Antibody Fv design against a Rhizoctonia solani inhibitor I9 domain-containing protein

Target sequence: MKVYMILFKETVTDDEIADYTNKLEESGGRLKYDYSPLMKAMAAWIPDDCIQSFSRDPIVESMEPDGIATTQG

Starting Fv: VH: QVQLQESGPGLVKPSQTLSLSCTVSGGSITSPFIFWSWIRQYPGKGLEWIGYIFRSGNTLYNPSLKSRITISQHTSENQFSLKLNSVTVADTAVYYCARTTLVLSADEGRNIWGQGTMVTVSS VL: QSVLTQPPSASGSPGQSVTISCTGTSSDVGHYDYFSWYQHHPGKAPKLIISEVNERPSGVPDRFSGSKSGNTASLTVSGLQAEDEAEYYCSSDFIPTELVFGGGTKLTVL

Here is the predicted structure of the unmutated complex.
């Protein structure tokens, strides 16, 4: 598993984020930090085989690995 | 390299509003996972956080100063600003702007600070 | 407001090690791993030297190390050099909570 920073779209509701978090935990992932209320974002441990599914979820605006990030953010 | 530079008046009279700008170069103020901060240091004392702004316009302020603070973003100038109302001599400090990233990078680290600007509140 | 307590001063001779403590509570230091240490030379901006308790940013010498036990975070500076003489601040920087700084420790190299 690796840690990812996940930024949600501004229009996304708290219920949608909670549903996303539940799916993540059911898949073997784990919430690390919740960055509300300042921004709709989290840090989470994501199993390697689930990364693309969670990154392509329509509520996600941006998702990057924690550590060496791409410079084109 | 991302760089930050504070600008504004060095002298402000009591009861007036302190206004500062922070100009960002080498990066965008709208970059994701980045908070833009104001921090100050009273002469001979420690550091005090003033507040953050995120690219959405959302802010978080130091509760002890919250009633007097406005932090705003100015995306067309790639700047963010601080207004501190009703200043007193206790607001005399070096004011720093800073960039904080939630995504650690070998190239930039978690925090980048401006060089600071001295603001004196005096009659 | 949370309070982070540091000793006001510390000292050591060149080549020795010095440890600076930063004590908070179980609801901040004891709960989160978002702790940082800043080095501040007068007339310059503070420089981040340790983040997330024990991570060194690129360019920080490996003689700077950090740790945490219970409600106390620690900065150790080994192999002291003259340029290490500075003020050192711990910080609880769990975003999106408020940012808290310790009162600072003046390190003197004898």
């Amino acid at each position: 598993m690796k840690v990812y920073m996940i930024l949600f779209k501004e229009t996304v509701t708290d219920d949608e984020i909670a549903d996303y978090t539940n799916k993540l935990e059911e898949s073997g992932g784990r919430l690390k930090y919740d960055y509300s209320p300042l921004m709709k974002a989290m840090a989470a441990w994501i199993p390697d085989d689930c990364i693309q599914s969670f990154s392509r979820d329509p509520i996600v605006e941006s998702m990057e690995p924690d550590g060496i990030a791409t410079t084109q953010g | 390299q991302v760089q930050l530079q504070e600008s504004g008046p060095g002298l402000v009279k009591p009861s007036q509003t302190l206004s500062l700008s922070c100009t960002v170069s080498g990066g965008s103020i709208t970059s994701p996972f980045i908070f833009w901060s104001w921090i100050r240091q009273y002469p001979g004392k420690g550091l005090e956080w003033i507040g953050y702004i995120f690219r959405s316009g959302n802010t978080l302020y130091n509760p002890s100063l919250k009633s007097r603070i406005t932090i705003s973003q100015h995306t067309s100038e790639n700047q963010f600003s601080l207004k501190l109302n009703s200043v007193t001599v206790a607001d005399t400090a070096v004011y720093y702007c800073a960039r904080t990233t939630l995504v650690l990078s070998a190239d930039e680290g978690r925090n980048i600070w401006g060089q600071g600007t001295m603001v004196t509140v005096s009659s | 407001q949370s309070v982070l307590t540091q000793p006001p001063s510390a000292s050591g001779s060149p080549g020795q090690s010095v440890t600076i403590s930063c004590t908070g509570t179980s609801s901040d230091v004891g709960h989160y791993d978002y702790f940082s240490w800043y080095q501040h030379h007068p007339g310059k901006a503070p420089k981040l030297i340790i983040s997330e308790v024990n991570e060194r940013p690129s360019g920080v010498p490996d003689r700077f190390s950090g740790s945490k036990s219970g409600n106390t975070a620690s900065l150790t500076v080994s192999g002291l050099q003259a340029e290490d003489e500075a003020e050192y601040y711990c910080s609880s920087d769990f975003i999106p909570t408020e940012l808290v700084f310790g009162g600072g420790t003046k390190l003197t190299v004898l």

Binder residues carry H: or L: for the heavy or light chain and are numbered sequentially along each, while target residues have no prefix. All structures and binding changes were computed, not measured.

The site on this inhibitor I9 domain-containing protein combined strands and loops. In the starting model, H:F33 lay across M5, I6, L7, S62 and E64, and H:L102 sat against M5, Y35 and M39. CDR-H2 gathered around loop residue L38, with H:R55 forming a salt bridge to E61. The light chain covered Y33 and Y35. Each variant was compared with its parent, the best design up to that point.

Variant 1 was L:N54S+L:I95P. L:N54 in CDR-L2 had no stable target contact, and L:I95 in CDR-L3 grazed Y35. Swapped into the parent, the pair boosted predicted binding and was kept. The serine stayed off the target and the proline brushed L38, while L:D33 gained a salt bridge to K32 and H:S105 gained hydrogen bonds to D66 and G67. Proline may have steadied its loop, but neither substitution was tested alone.

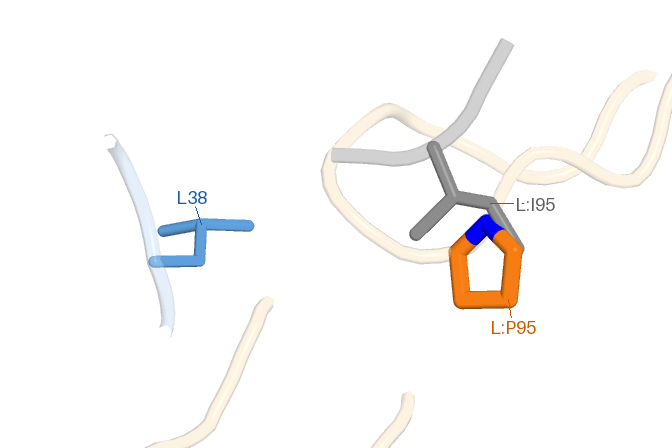
L:I95P is shown near L38, with the old side chain gray, the new one orange and the target blue. Only one of the repeated predictions is pictured each time, with dashes for its possible hydrogen bonds; the text counts only contacts that most of the models share.

Variant 2 was H:L104R+L:P96A. The backbone of H:L104 in CDR-H3 had hydrogen-bonded to D66, and L:P96 had rested on Y35. The pair appeared beneficial to modelled binding and was carried forward. Arginine only skimmed G67 and A69, alanine retained Y35, and H:F33, H:Y52 and H:F54 gained packing. The benefit may have come from better seating of those aromatics.

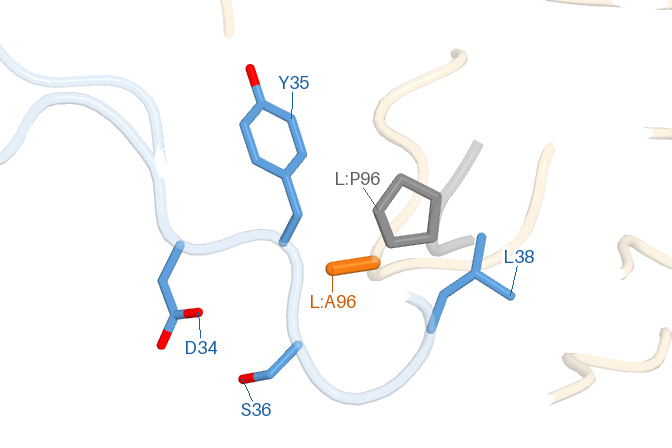
L:P96A is shown with D34, Y35, S36 and L38.

Variant 3 was H:R55Y+H:V103I. H:R55 had paired with E61, and H:V103 in CDR-H3 had lain against M5 and E64. Under these substitutions, predicted affinity fell sharply, and the parent stood. Isoleucine kept valine's partners, while tyrosine traded the salt bridge for packing against L7 and M39. Losing the charge pair was a plausible cause, as was extra bulk at H:103.

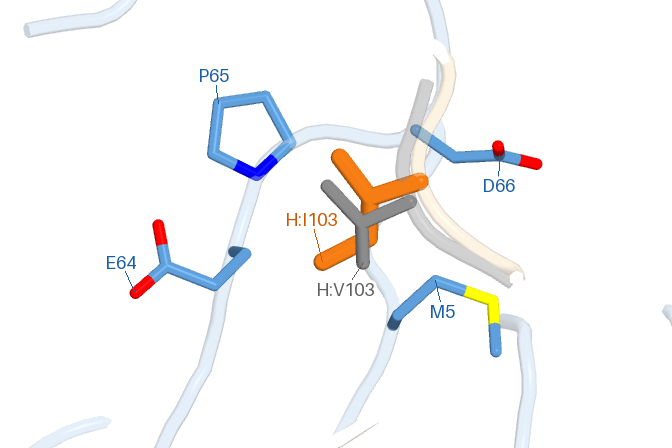
H:V103I is shown with M5, E64, P65 and D66.

Variant 4 was H:P32V+L:Y34E. H:P32 in CDR-H1 had grazed L7 and S62, while L:Y34 in CDR-L1 had packed against Y33 and Y35 and hydrogen-bonded to the latter. In the parent, the pair severely impaired predicted binding and was dropped. Valine packed against L7, but glutamate made only a hydrogen bond to Y33. A carboxylate was probably a poor replacement for a ring against two tyrosines.

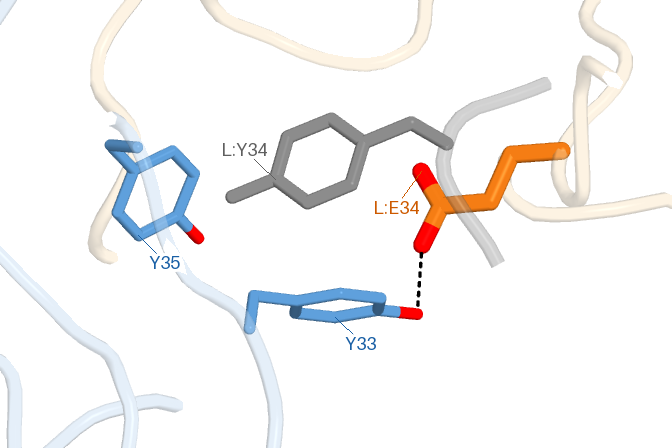
L:Y34E is shown with Y33 and Y35.

Variant 5 was L:F94V, at a CDR-L3 residue that also lay against Y33 and Y35. It appeared highly detrimental to modelled binding and was rejected. Valine held no stable target contact, and H:N58 lost its hold on P37 and L38. The shorter side chain apparently could not reach the tyrosines.

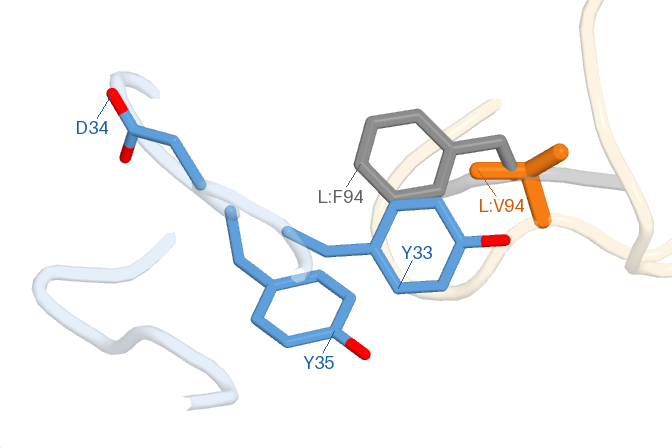
L:F94V is shown with Y33, D34 and Y35.

Variant 6 was H:F54Y+H:S105Y. H:F54 in CDR-H2 had contacted L7, L38 and M39, and H:S105 in CDR-H3 had just reached A69. With this pair, computed affinity moved downward, so the parent remained. H:Y54 lost L7, H:Y105 only brushed E64, and H:F33 slipped off S62. The larger residues may have disturbed the fit without adding useful contact.

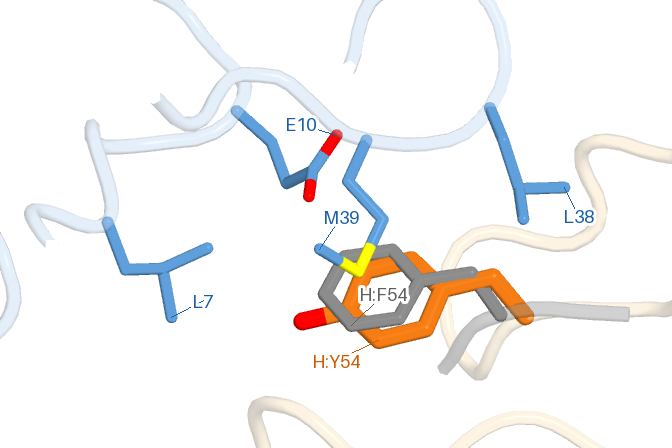
H:F54Y is shown with L7, E10, L38 and M39.

Variant 7 was H:L60F+H:L102H. H:L60 in CDR-H2 had lightly touched L38, and H:L102 in CDR-H3 had nestled among M5, Y35 and M39. Introduced together, they greatly weakened predicted binding and were discarded. No reliable pose emerged, so new contacts could not be assigned. Polar histidine may have suited that hydrophobic patch poorly, though the phenylalanine could also have contributed.

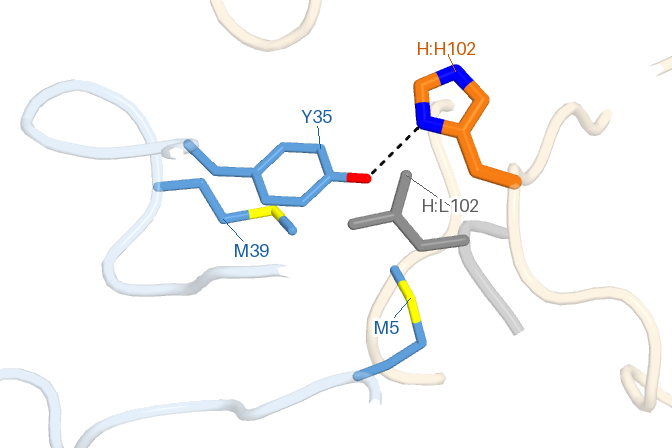
H:L102H is shown with M5, Y35 and M39.

Variant 8 was H:N58Y+H:V103M. H:N58 in CDR-H2 had packed against L38 and hydrogen-bonded to the P37 and L38 backbone, while H:V103 had met M5 and E64. The pair appeared very harmful to modelled binding and was not kept. Tyrosine still touched L38 but lost the hydrogen bonds, and H:F35, H:Y52 and H:F54 all lost their packing there. Methionine extended to D66, and H:R104 approached the like-charged K32. A loosened grip on L38 and charge repulsion were both plausible costs.

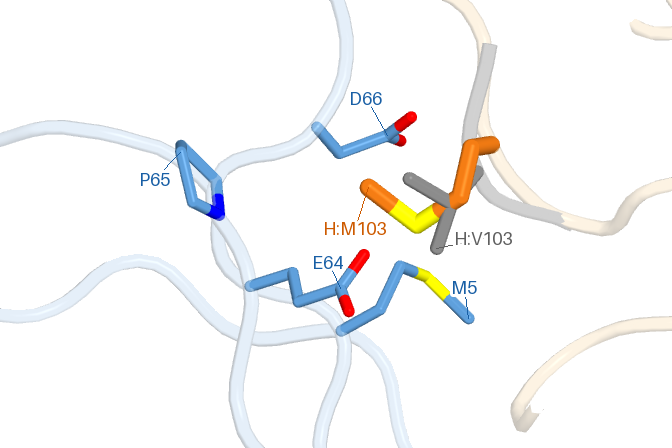
H:V103M is shown with M5, E64, P65 and D66.

Variant 9 was H:F54S, replacing the ring that lay against L7, L38 and M39. Under this substitution, predicted affinity moved upward, making it the new parent. Serine kept contact with L38 and hydrogen-bonded to its backbone, while H:R55 gained a salt bridge to E10 and packing against M39. The small hydroxyl side chain probably satisfied the loop's backbone while leaving room for the arginine.

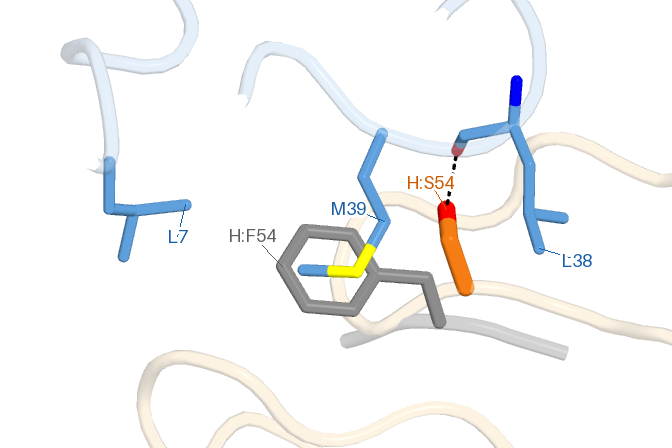
H:F54S is shown with L7, L38 and M39.

Variant 10 was H:S54A+L:P95L. H:S54 had bonded to the L38 backbone, and L:P95 by now rested on Y35. Placed in the parent, the pair impaired predicted binding and was dropped. Alanine touched L38 without the hydrogen bond, leucine only grazed Y35, and the pose shifted, separating L:D33 from K32. Either the missing hydroxyl or the loss of proline's rigidity could have been responsible.

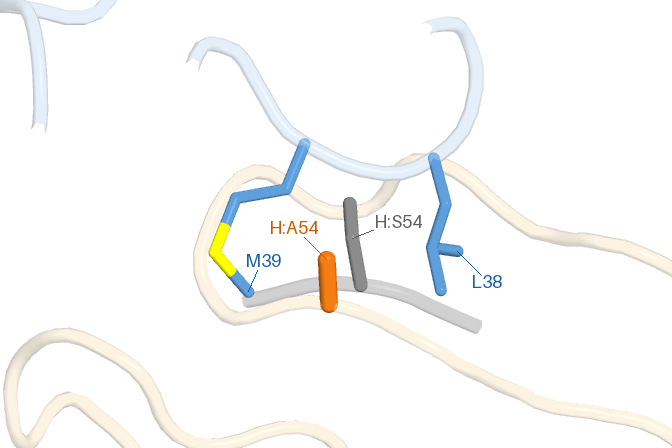
H:S54A is shown with L38 and M39.

Variant 11 was H:R104S+L:A96V. H:R104 had packed against G67, and L:A96 against Y35. The pair appeared detrimental to computed binding and was set aside. Serine skimmed D66, G67 and I68. Valine retained Y35, but L:F94 lost it, and L:Y32 and L:D33 lost contacts with Y33. The branched valine may have crowded its neighbours, although its effect was not isolated.

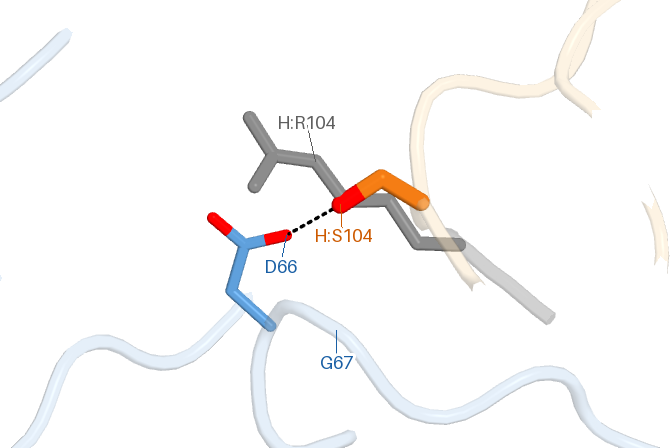
H:R104S is shown with D66 and G67.

Variant 12 was H:S54R, at the serine that held the L38 backbone. With this substitution, modelled affinity dropped steeply, and the serine stayed. Arginine made only glancing contact with L7 and M39. In the shifted pose CDR-L3 reached L38, but H:F35 and H:Y52 lost it, and H:R55 lost E10. A long cation beside H:R55 probably could not be accommodated.

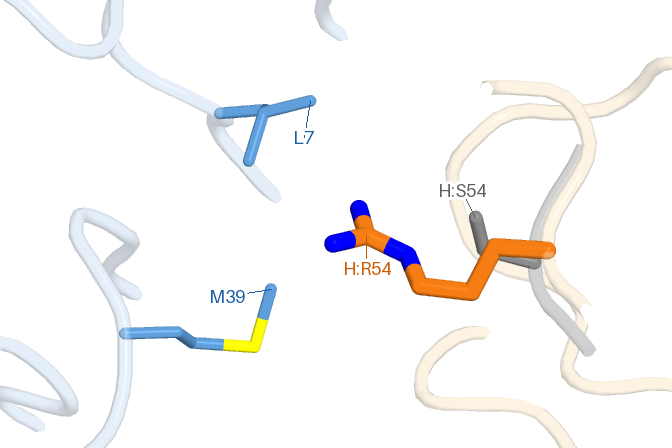
H:S54R is shown with L7 and M39, with the old binder overlaid on the new pose.

Variant 13 was H:F33Y+H:R104Y. H:F33 in CDR-H1 had spanned M5, I6, L7, S62 and E64, and H:R104 had leaned on G67. Swapped into the parent, the pair weakened predicted binding and was rejected. H:Y33 gained hydrogen bonds to S62 and the M63 backbone but lost I6. H:Y104 had no lasting contact, and H:L102 lost M39. The new bonds may not have repaid the lost packing and the cost of burying a hydroxyl.

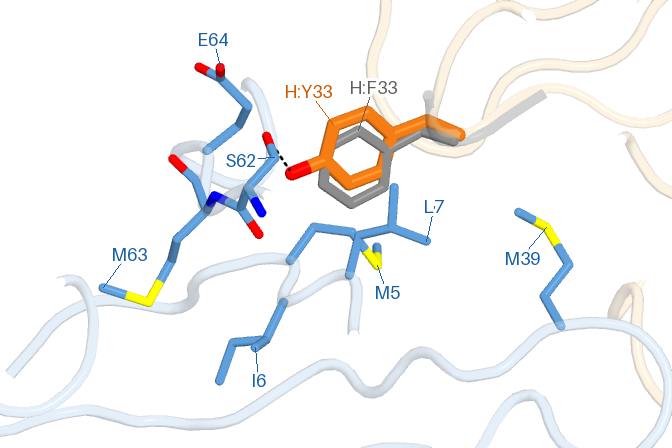
H:F33Y is shown with M5, I6, L7, M39, S62, M63 and E64.

Variant 14 was H:L102E+H:R104L. H:L102 had contacted M5, Y35 and M39, and H:R104 had contacted G67. The pair appeared strongly detrimental to modelled binding and was discarded. The pose shifted, with glutamate keeping only Y35 and the new leucine meeting Y33. Placing a charge beside two methionines was the likelier problem, since earlier parents had tolerated H:L104.

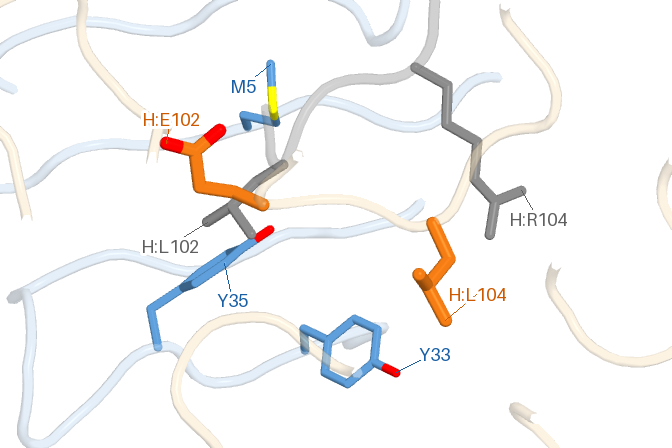
H:L102E+H:R104L is shown with M5, Y33 and Y35, with the old binder overlaid on the new pose.

Variant 15 was H:V103Y, at the valine lying against M5 and E64. Under this substitution, predicted affinity declined, and the parent was retained. Tyrosine kept M5 and hydrogen-bonded to E64, but the pose moved, breaking the L:D33 salt bridge to K32 and bringing H:R104 near that lysine. The ring was probably too large to fit without displacing other contacts.

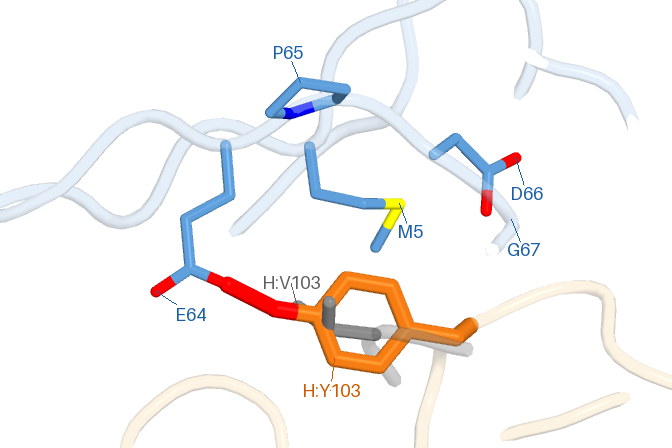
H:V103Y is shown with M5, E64, P65, D66 and G67.

Variant 16 was H:F33G+H:L60Y. H:F33 had covered M5, I6, L7, S62 and E64, whereas H:L60 had only brushed L38. Introduced into the parent, the pair severely impaired predicted binding and was dropped. The complex could not be modelled with confidence. Removing so broadly engaged a ring was a likely cause, but an aromatic at H:60 had also accompanied the uncertain pose of variant 7.

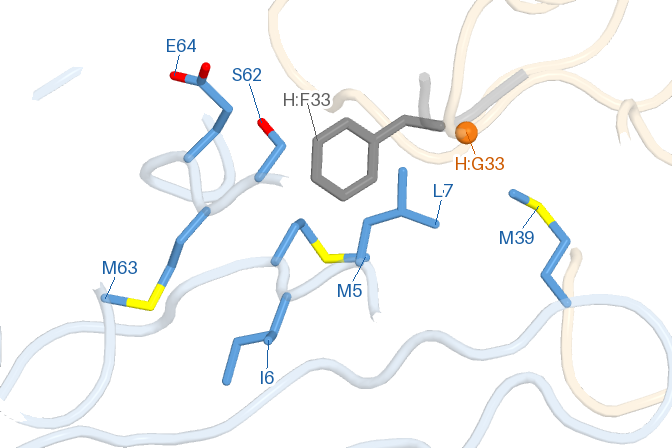
H:F33G is shown with M5, I6, L7, M39, S62, M63 and E64, with the variant overlaid on the parent's pose.

The best design overall was variant 9, carrying H:F54S+H:L104R+L:N54S+L:I95P+L:P96A. It was predicted to bind far better than the start, with moderate confidence in the modelled interface.

Final Fv: VH: QVQLQESGPGLVKPSQTLSLSCTVSGGSITSPFIFWSWIRQYPGKGLEWIGYISRSGNTLYNPSLKSRITISQHTSENQFSLKLNSVTVADTAVYYCARTTLVRSADEGRNIWGQGTMVTVSS VL: QSVLTQPPSASGSPGQSVTISCTGTSSDVGHYDYFSWYQHHPGKAPKLIISEVSERPSGVPDRFSGSKSGNTASLTVSGLQAEDEAEYYCSSDFPATELVFGGGTKLTVL

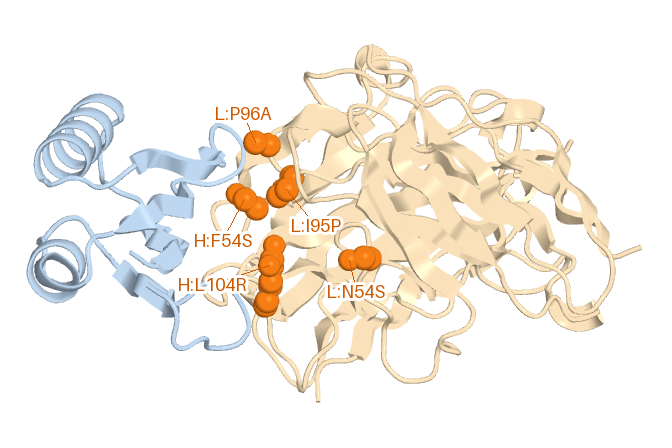
The final complex is shown with the target pale blue, the binder pale orange and the side chains changed from the start as orange spheres.

Taken together, the predictions favored a hydrophobic centre, with H:F33 across the strands, H:L102 against M5, Y35 and M39, and a compact H:V103 against M5 and E64. Target residues Y33 and Y35 were best served by the aromatic L:F94 and L:Y34, with compact residues at L:95 and L:96. Around L38, the favored arrangement combined packing by H:F35 and H:Y52 with the small polar H:S54 and H:N58 bonding to the loop backbone. Complementary charges completed the interface, H:R55 with E10 and E61, and L:D33 with K32.

Only H:54, H:103 and L:94 were varied alone, so the firmest predicted lessons were to use serine over phenylalanine or arginine at H:54, avoid a bulky ring at H:103, and keep the ring at L:94. More tentatively, the paired variants argued against polar residues at H:102, aromatics at H:60, and changes that pushed H:R104 toward K32. An added hydrogen bond was not favored when it came with the loss of established contacts elsewhere.